Minibinder variants against a bacterial HTH cro/C1-type domain-containing protein

The target was a bacterial HTH cro/C1-type domain-containing protein, or one domain of it: MTNIASALKAEIARVARKEIRAEIEGLRKASTQQRAAIAQLRRELAELQKALKEGRRLAAAEARAAGRPAPAASPVATVEDDGTPRRFSASRLQTHRKKLGLSAADYGKLVGISGATIYNWEQGKTRPSPEQVQALGLVKLMSPTAVRARVAQLD

The starting minibinder was: SAREMKENALEAIYDIIEGQPDTRAARQLFRYARRVERVDTEEEIDAILLQAIEVLRAYDRRRKRRANA

The predicted pose of the binder on its target:
């Protein structure tokens, strides 16, 4: 009696372990495939970045050969300026800050910049770095409620 | 709308990655862009945008520290 029950228990455990192992192996294969896809996308992104950098370099060289000053940034003729500012505008910064009802000090908290610096940017006395311009562009994409909530959280 | 906000966020983040010389920052931003693709609410997109802003702040601090050394 006990010997038969033990044998049945062992057989049930063996079958369960086999099924669990098969399921784990399937999950491991899927995880490996996902990691490979991510790695491939990262390589493709790096190749695209390189190609775009080379294209910008070639365009600058062609402008120089034509006797024009090397443009710091050739404006795209048709820019869909729908809230992704790639260039800095002191007036747009001020308009956006005032639309949110934020002081220069509060607005600066969003991007880790002093209120005095925000004010100087708005006055045209200084110019933000490219990374600061990009951060400001992302802030402009955020919902006003989330921006105000974030400012209230920062102190 | 959330769909329009998602599209604008993805375009902006990929544009930033395109011009980013720092591989670490570009990889972090790419991970956040993939997260934006998977979420459907403005609240989730806002949270991711805050994280992307922090990546840009961290890069700016590293660059400025190097310039002052």
């Amino acid at each position: 009696m006990t010997n038969i029950a033990s044998a049945l228990k062992a057989e049930i455990a063996r079958v369960a372990r086999k099924e669990i192992r098969a399921e784990i192996e399937g999950l491991r294969k899927a995880s490996t495939q996902q990691r490979a896809a991510i790695a491939q996308l990262r390589r493709e992104l790096a190749e695209l970045q390189k190609a775009l950098k080379e294209g910008r370099r070639l365009a600058a060289a062609e402008a120089r050969a034509a006797g024009r000053p090397a443009p710091a940034a050739s404006p795209v003729a048709t820019v869909e300026d729908d809230g992704t500012p790639r260039r800095f505008s002191a007036s747009r910064l001020q308009t956006h800050r005032k639309k949110l009802g934020l002081s220069a000090a509060d607005y600066g908290k969003l991007v880790g910049i002093s209120g005095a610096t925000i004010y100087n940017w708005e006055q045209g006395k200084t110019r933000p770095s490219p990374e600061q311009v990009q951060a400001l562009g992302l802030v402009k994409l955020m919902s006003p409620t989330a921006v105000r909530a974030r400012v209230a959280q920062l102190d | 709308s959330a769909r329009e906000m998602k599209e604008n966020a993805l375009e902006a983040i990929y544009d930033i990655i395109e011009g980013q010389p720092d591989t670490r920052a570009a990889r972090q931003l790419f991970r956040y862009a993939r997260r934006v693709e998977r979420v459907d609410t403005e609240e989730e997109i806002d949270a991711i945008l805050l994280q992307a802003i922090e990546v840009l702040r961290a890069y700016d601090r590293r660059r400025k520290r190097r310039a002052n050394a």

Every structure and outcome here reflects how a prediction model saw the interface, and none was measured in a laboratory.

The first variant put methionine in place of the binder's Arg34 and phenylalanine in place of Leu56, and computed binding fell far below that of the start. Arg34 had made no consistent contact, while Leu56, on the third helix, had rested against target Gln134 and Ala135. The model could no longer place the binder reliably, and the edit at the interface was the likelier cause.

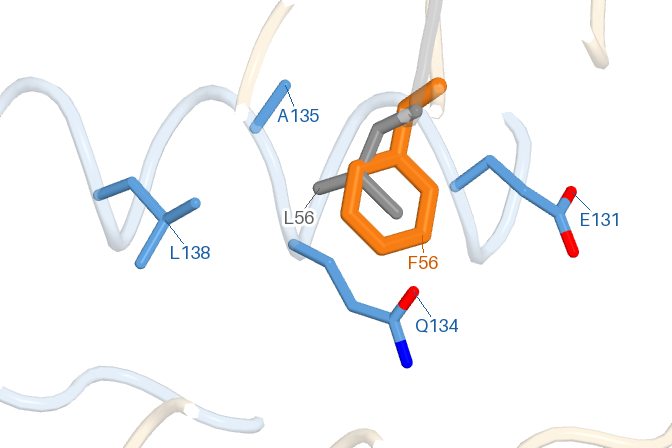
Phenylalanine (orange) in place of binder Leu56 (gray), with target Glu131, Gln134, Ala135 and Leu138 in blue. Only one of the repeated predictions is pictured each time, with dashes for its possible hydrogen bonds; the text goes by what most predictions agree on, which may be fewer bonds.

With glutamine in place of Asp15, histidine in place of Ile16, tyrosine in place of Glu18 and asparagine in place of Arg57, the binder came out far behind the start. Asp15 had formed a salt bridge with target Arg86, Ile16 had covered target Gln134 and Leu138, and Arg57 had hydrogen-bonded to the backbone of target Val111. No dependable complex remained to show which loss mattered.

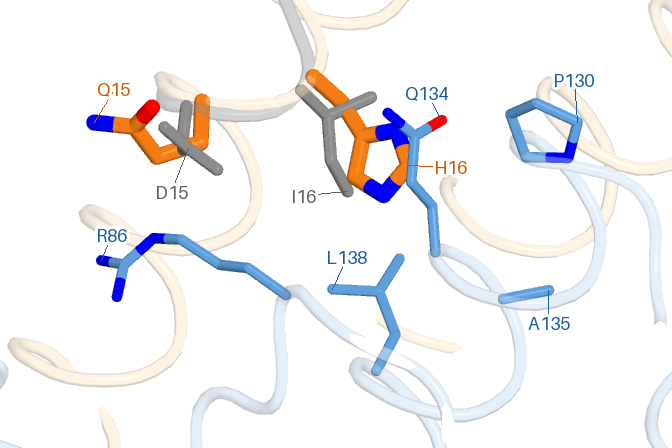
Glutamine and histidine in place of binder Asp15 and Ile16, with target Arg86, Gln134 and Leu138.

Lysine in place of binder Asp15, with valine in place of Ile53, made the design far less likely to bind, by the model. One edit reversed the charge facing target Arg86, and the other shortened a side chain lying on target Leu138 and Val139. Either could explain why the binder's position became uncertain.

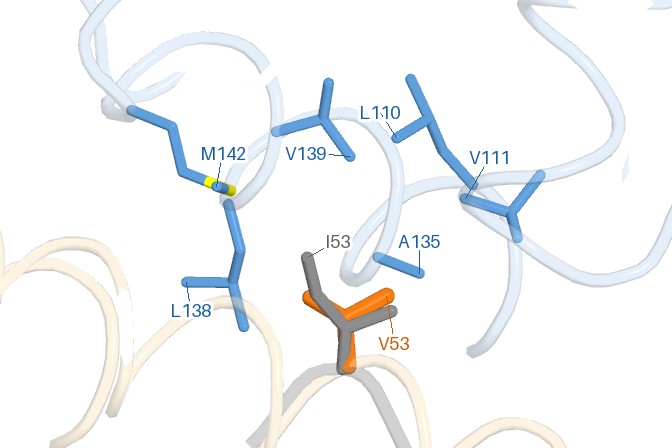
Valine in place of binder Ile53, with target Val111, Ala135, Leu138 and Val139.

Threonine in place of binder Ile17 and histidine in place of Asp46 sent computed binding sharply down. Ile17 had only grazed target Leu45, but Asp46 had hydrogen-bonded to both the backbone and side chain of target Ser143. Histidine probably could not reproduce that pairing, though the structure was too uncertain to tell.

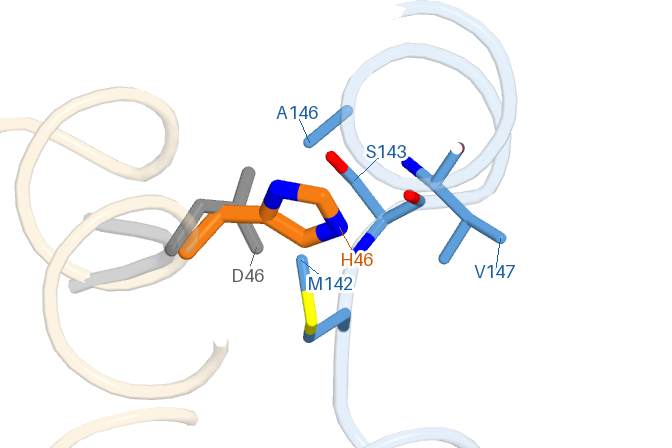
Histidine in place of binder Asp46, with target Met142, Ser143 and Ala146.

Next the binder took tyrosine in place of Asn8, phenylalanine in place of both Asp46 and Leu49, and tryptophan in place of Arg57, and it fell far behind in the prediction. Large rings replaced the hydrogen-bond partners of target Ser143 and Val111, and the leucine against target Leu141 and Met142. No convincing complex emerged, perhaps through both crowding and lost polar contacts.

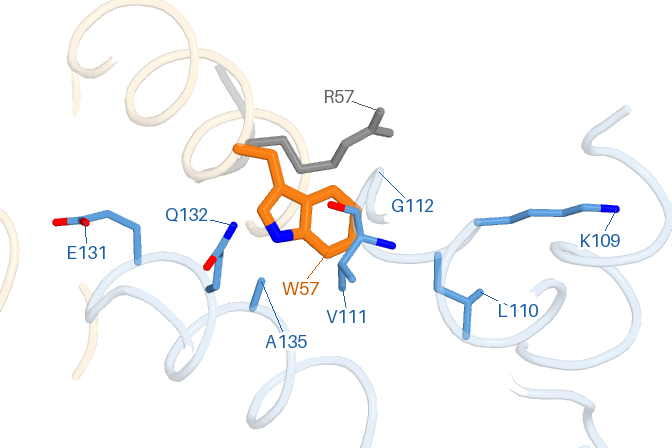
Tryptophan in place of binder Arg57, with target Val111, Gly112 and Gln132.

Computed binding dropped steeply with tryptophan in place of binder Glu18 and glutamine in place of Leu49. Glu18 had just brushed target Gln49, whereas Leu49 had sat against target Leu141 and Met142. A polar amide would be expected to suit that nonpolar patch poorly, but the model offered no trustworthy arrangement to inspect.

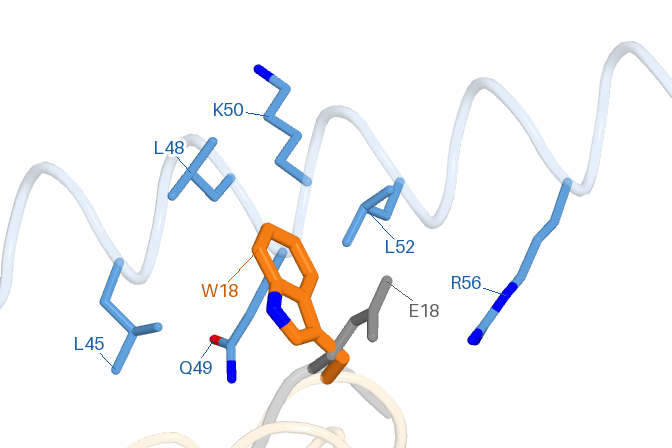
Tryptophan in place of binder Glu18, with target Leu45, Gln49 and Leu52.

Phenylalanine in place of binder Leu56, this time alone, came out far behind the start. This edit was therefore enough to unsettle the predicted complex without any change at position 34. The leucine had lain close against the target helix at Gln134 and Ala135, where a rigid ring probably lacked room.

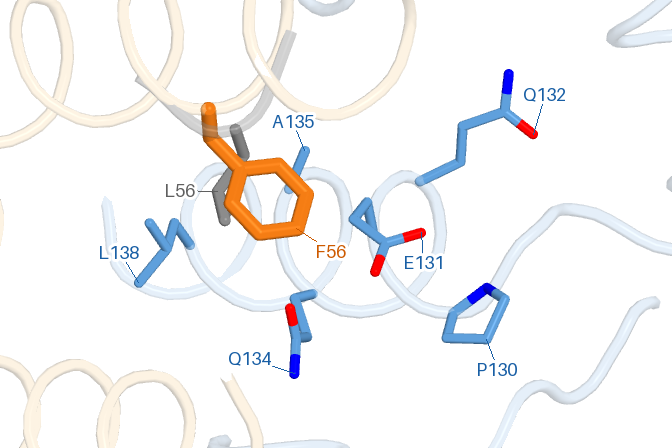
Phenylalanine in place of binder Leu56, with target Glu131, Gln134, Ala135 and Leu138.

A variant with isoleucine in place of binder Met5 and leucine in place of Lys64 was much less likely to bind, by the model. Met5 had leaned on target Met142, and Lys64 had made glancing contact with target Gln132. The binder had no reliable placement afterward, and these modest contacts did not readily explain so large a fall.

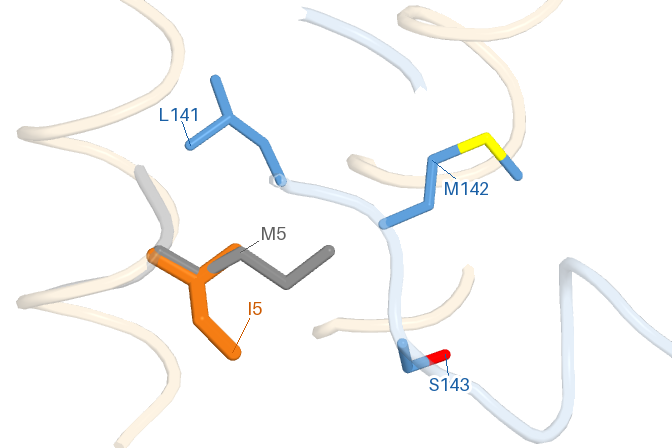
Isoleucine in place of binder Met5, with target Leu141, Met142 and Ser143.

Arginine in place of binder Ala9, leucine in place of Glu18, valine in place of Ala52 and leucine in place of Ile53 lowered computed binding greatly. Each new side chain found a partner: Arg9 hydrogen-bonded to the backbone of target Leu141, Leu18 met target Arg35 and Ile38, and Val52 and Leu53 both met target Leu138. The binder shifted, however, parting Met5 from target Met142 and Leu49 from target Leu141. The new contacts may have come at the expense of overall fit.

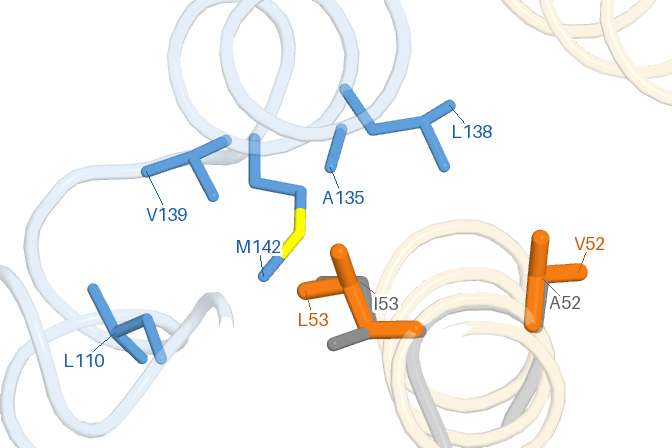
Leucine and valine in place of binder Ile53 and Ala52, with target Ala135, Leu138 and Val139.

Leucine in place of binder Ile13 came out ahead of the start in the prediction and gave the best design so far. Isoleucine had scarcely reached target Leu138, while leucine settled against it as the binder shifted. The two are the same size, so branching farther from the backbone probably put the methyl groups where they fitted better.

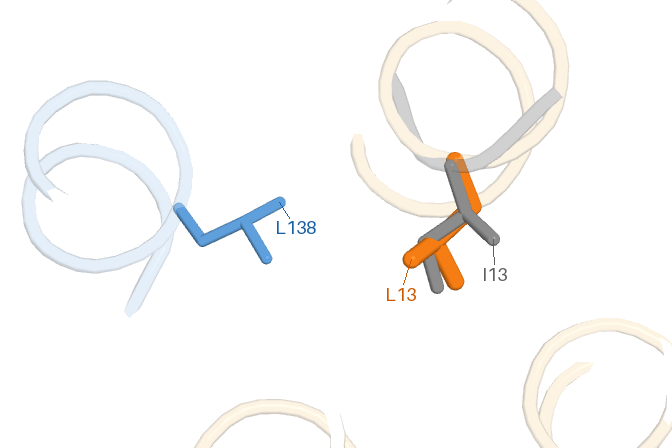
Leucine in place of binder Ile13, with target Leu138.

On that design, proline in place of Thr23 and methionine in place of Arg57 raised computed binding, and both were carried forward. Neither residue at position 23 held a lasting contact. Met57 gave up the hydrogen bond to the backbone of target Val111 but lay against target Val111, Ile113, Gln132 and Ala135, and binder Ile53 also reached that alanine. A flexible, uncharged chain plausibly suited this largely nonpolar spot, although neither edit was tested alone.

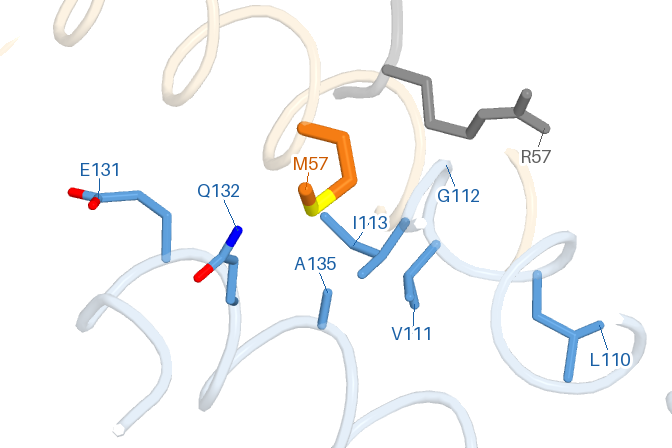
Methionine in place of binder Arg57, with target Val111, Ile113, Gln132 and Ala135.

Alanine in place of binder Ile16 and glycine in place of Asp60 came out about level with the best design so far and were not kept. Ala16 still touched target Gln134 but not Leu138, and Gly60 lost the hydrogen bond to target Ser129. Neither lost contact appeared essential in this setting.

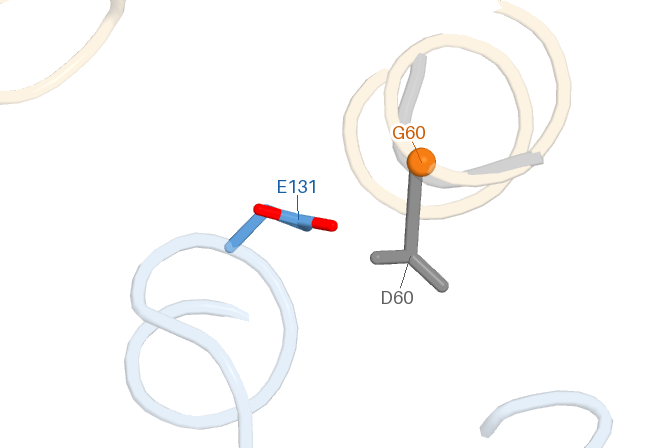
Glycine in place of binder Asp60, with target Glu131.

Tyrosine in place of binder Arg34 and lysine in place of Arg63 left computed binding about the same, and neither was retained. Position 34 still had no regular partner. Lys63 preserved the salt bridge to target Glu131, suggesting that either positive side chain would serve.

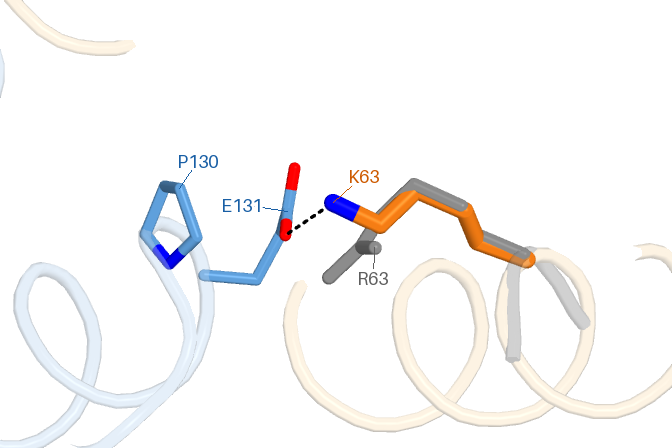
Lysine in place of binder Arg63, with target Pro130 and Glu131.

Glutamine in place of binder Asp15 and phenylalanine in place of Asp46 put the variant far behind the best design so far. Position 15 had no stable contact before or after. Phe46 met target Met142, Ala146, Val147 and Arg150 but forfeited the hydrogen bonds to Ser143, and binder Met5, Leu49 and Ile53 each lost nonpolar contact. Trading a polar anchor for bulk seemed to disturb the wider interface.

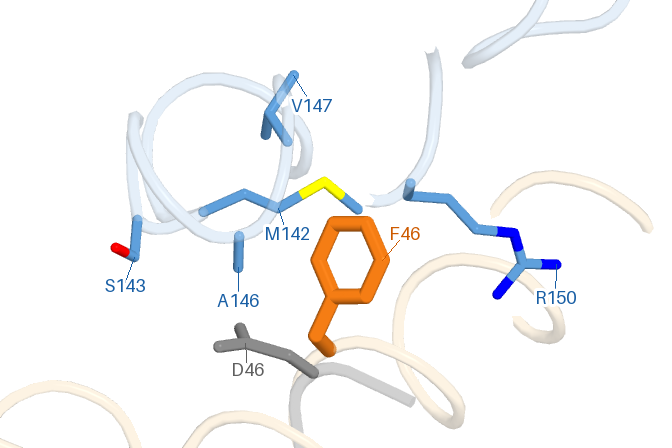
Phenylalanine in place of binder Asp46, with target Met142, Ser143, Ala146, Val147 and Arg150.

With asparagine in place of Asp15, leucine in place of Glu18, glycine in place of Arg34 and lysine in place of Arg63, the binder was about as likely to bind, by the model. Asn15 hydrogen-bonded to target Gln49, Leu18 lay against target Arg42 and Leu45, and binder Glu11 gained a salt bridge to target Arg56. These added contacts along the first helix brought no net gain, and the edits were dropped.

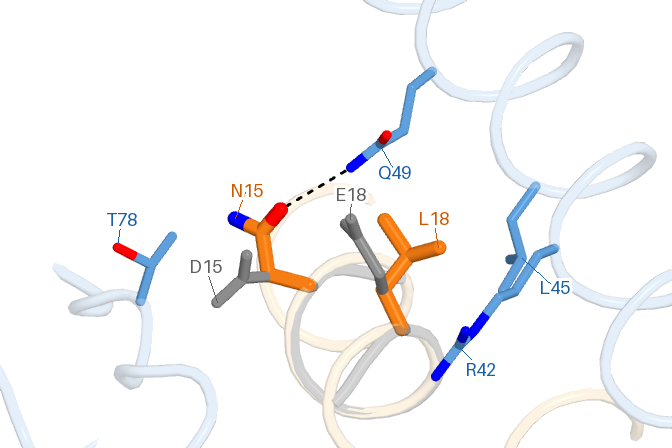
Leucine and asparagine in place of binder Glu18 and Asp15, with target Arg42, Leu45 and Gln49.

The next variant had tyrosine in place of binder Glu7, threonine in place of Pro23, leucine in place of Tyr32 and alanine in place of Tyr59. Computed binding went up, making it the best design so far. Tyr7 lay against target Leu52, where glutamate had found no partner. Ala59 largely withdrew from target Glu131, and positions 23 and 32 had no persistent contacts. Covering a leucine with a ring was a plausible source of the gain, but the four edits were tested and carried forward together.

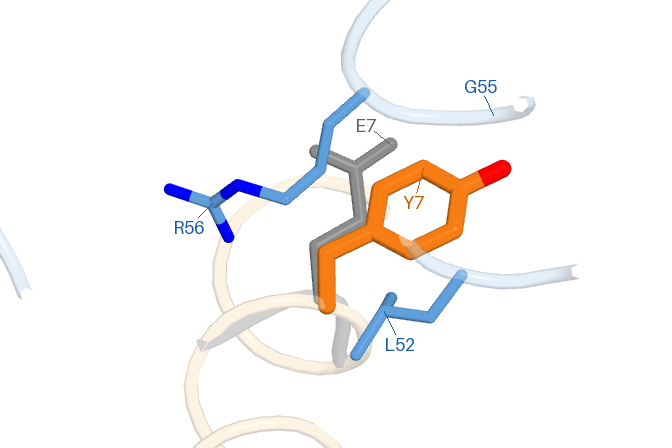
Tyrosine in place of binder Glu7, with target Leu52, Gly55 and Arg56.

Phenylalanine in place of both binder Tyr7 and Tyr14, valine in place of Ile53 and lysine in place of Leu56 came out far behind in the prediction. Both rings kept their partners. Ile53 had spanned target Val111, Ala135, Leu138 and Val139, but valine reached only Leu138. Lys56 hydrogen-bonded to target Gln134 and left Ala135 and Leu138, and binder Leu13 also lost its hold. Thinner nonpolar packing at the centre was the likeliest cause.

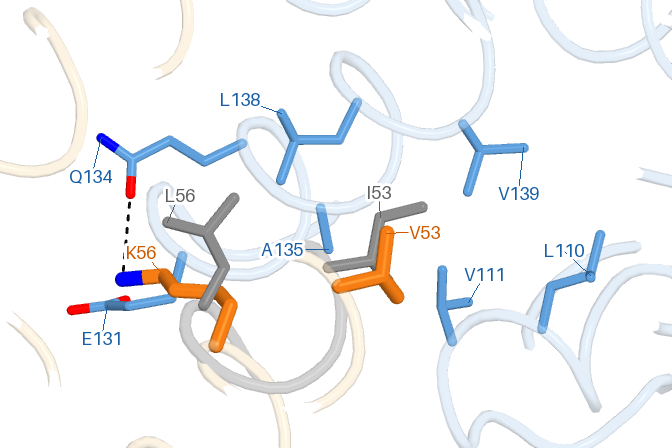
Valine and lysine in place of binder Ile53 and Leu56, with target Gln134, Ala135, Leu138 and Val139.

Proline in place of binder Thr23 and asparagine in place of Asp46 hardly moved computed binding and were not adopted. Pro23 now touched target Ile20 and Ile24, to no evident benefit. Asn46 kept the hydrogen bonds to target Ser143, suggesting that shape and hydrogen bonding mattered more there than charge.

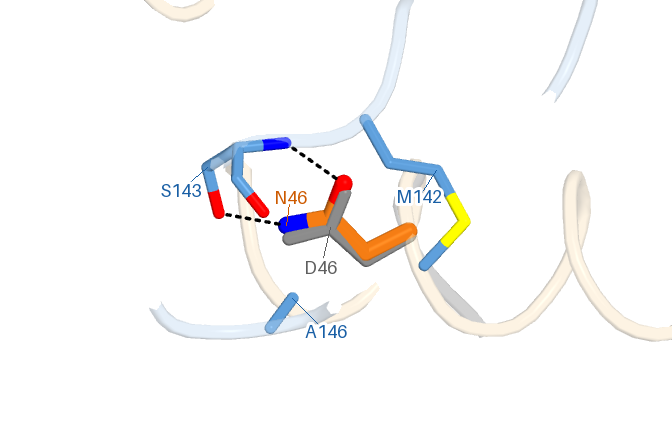
Asparagine in place of binder Asp46, with target Met142, Ser143 and Ala146.

Lysine in place of binder Glu11, aspartate in place of Glu18, glutamate in place of Thr23 and glycine in place of Ile53 made binding far less likely, by the model. Lysine reversed the charge that had paired with target Arg56, while glycine removed a central side chain and may have weakened the helix. Positions 18 and 23 had contributed little contact. No credible complex remained to separate these effects.

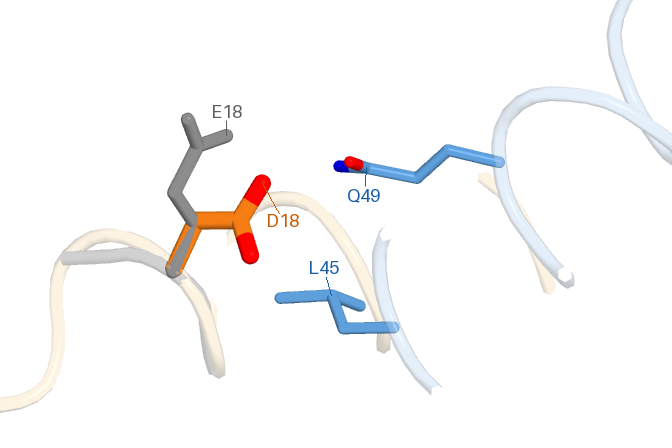
Aspartate in place of binder Glu18, with target Leu45 and Gln49.

The best design overall had tyrosine in place of Glu7, leucine in place of Ile13, leucine in place of Tyr32, methionine in place of Arg57 and alanine in place of Tyr59. It came out far ahead of the start, with a confidently predicted interface. Its sequence was: SAREMKYNALEALYDIIEGQPDTRAARQLFRLARRVERVDTEEEIDAILLQAIEVLMAADRRRKRRANA

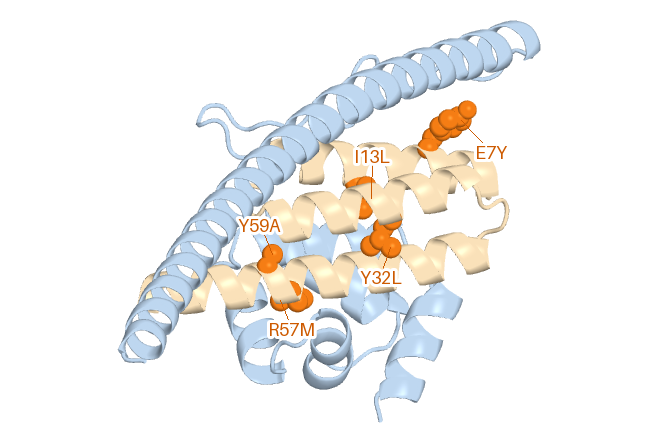
The whole final complex, with the target pale blue, the binder pale orange and side chains that differ from the start as orange spheres.

The predictions favored a close nonpolar fit around target Ala135, Leu138, Val139, Leu141 and Met142, supplied by binder Leu13, Leu49, Leu50, Ile53 and Leu56. Single edits supported leucine over isoleucine at 13 and over phenylalanine at 56, while the other preferences were inferred from combined edits. Beside that core, the better designs had aspartate or asparagine at 46 to hydrogen-bond with target Ser143, and methionine at 57 against target Val111. On the binder's first helix, aromatic residues at 7 and 14 covered target Leu45, Leu48 and Leu52, and Glu11 paired with target Arg56. Either arginine or lysine at 63 suited target Glu131, and binder positions 23, 34, 59 and 60 tolerated change.

The predictions went against variants with a ring at binder position 46, a ring or charge at 56, glutamine or phenylalanine at 49, or a smaller or differently branched side chain at 53. Extra contacts at the edges did not make up for a disturbed centre.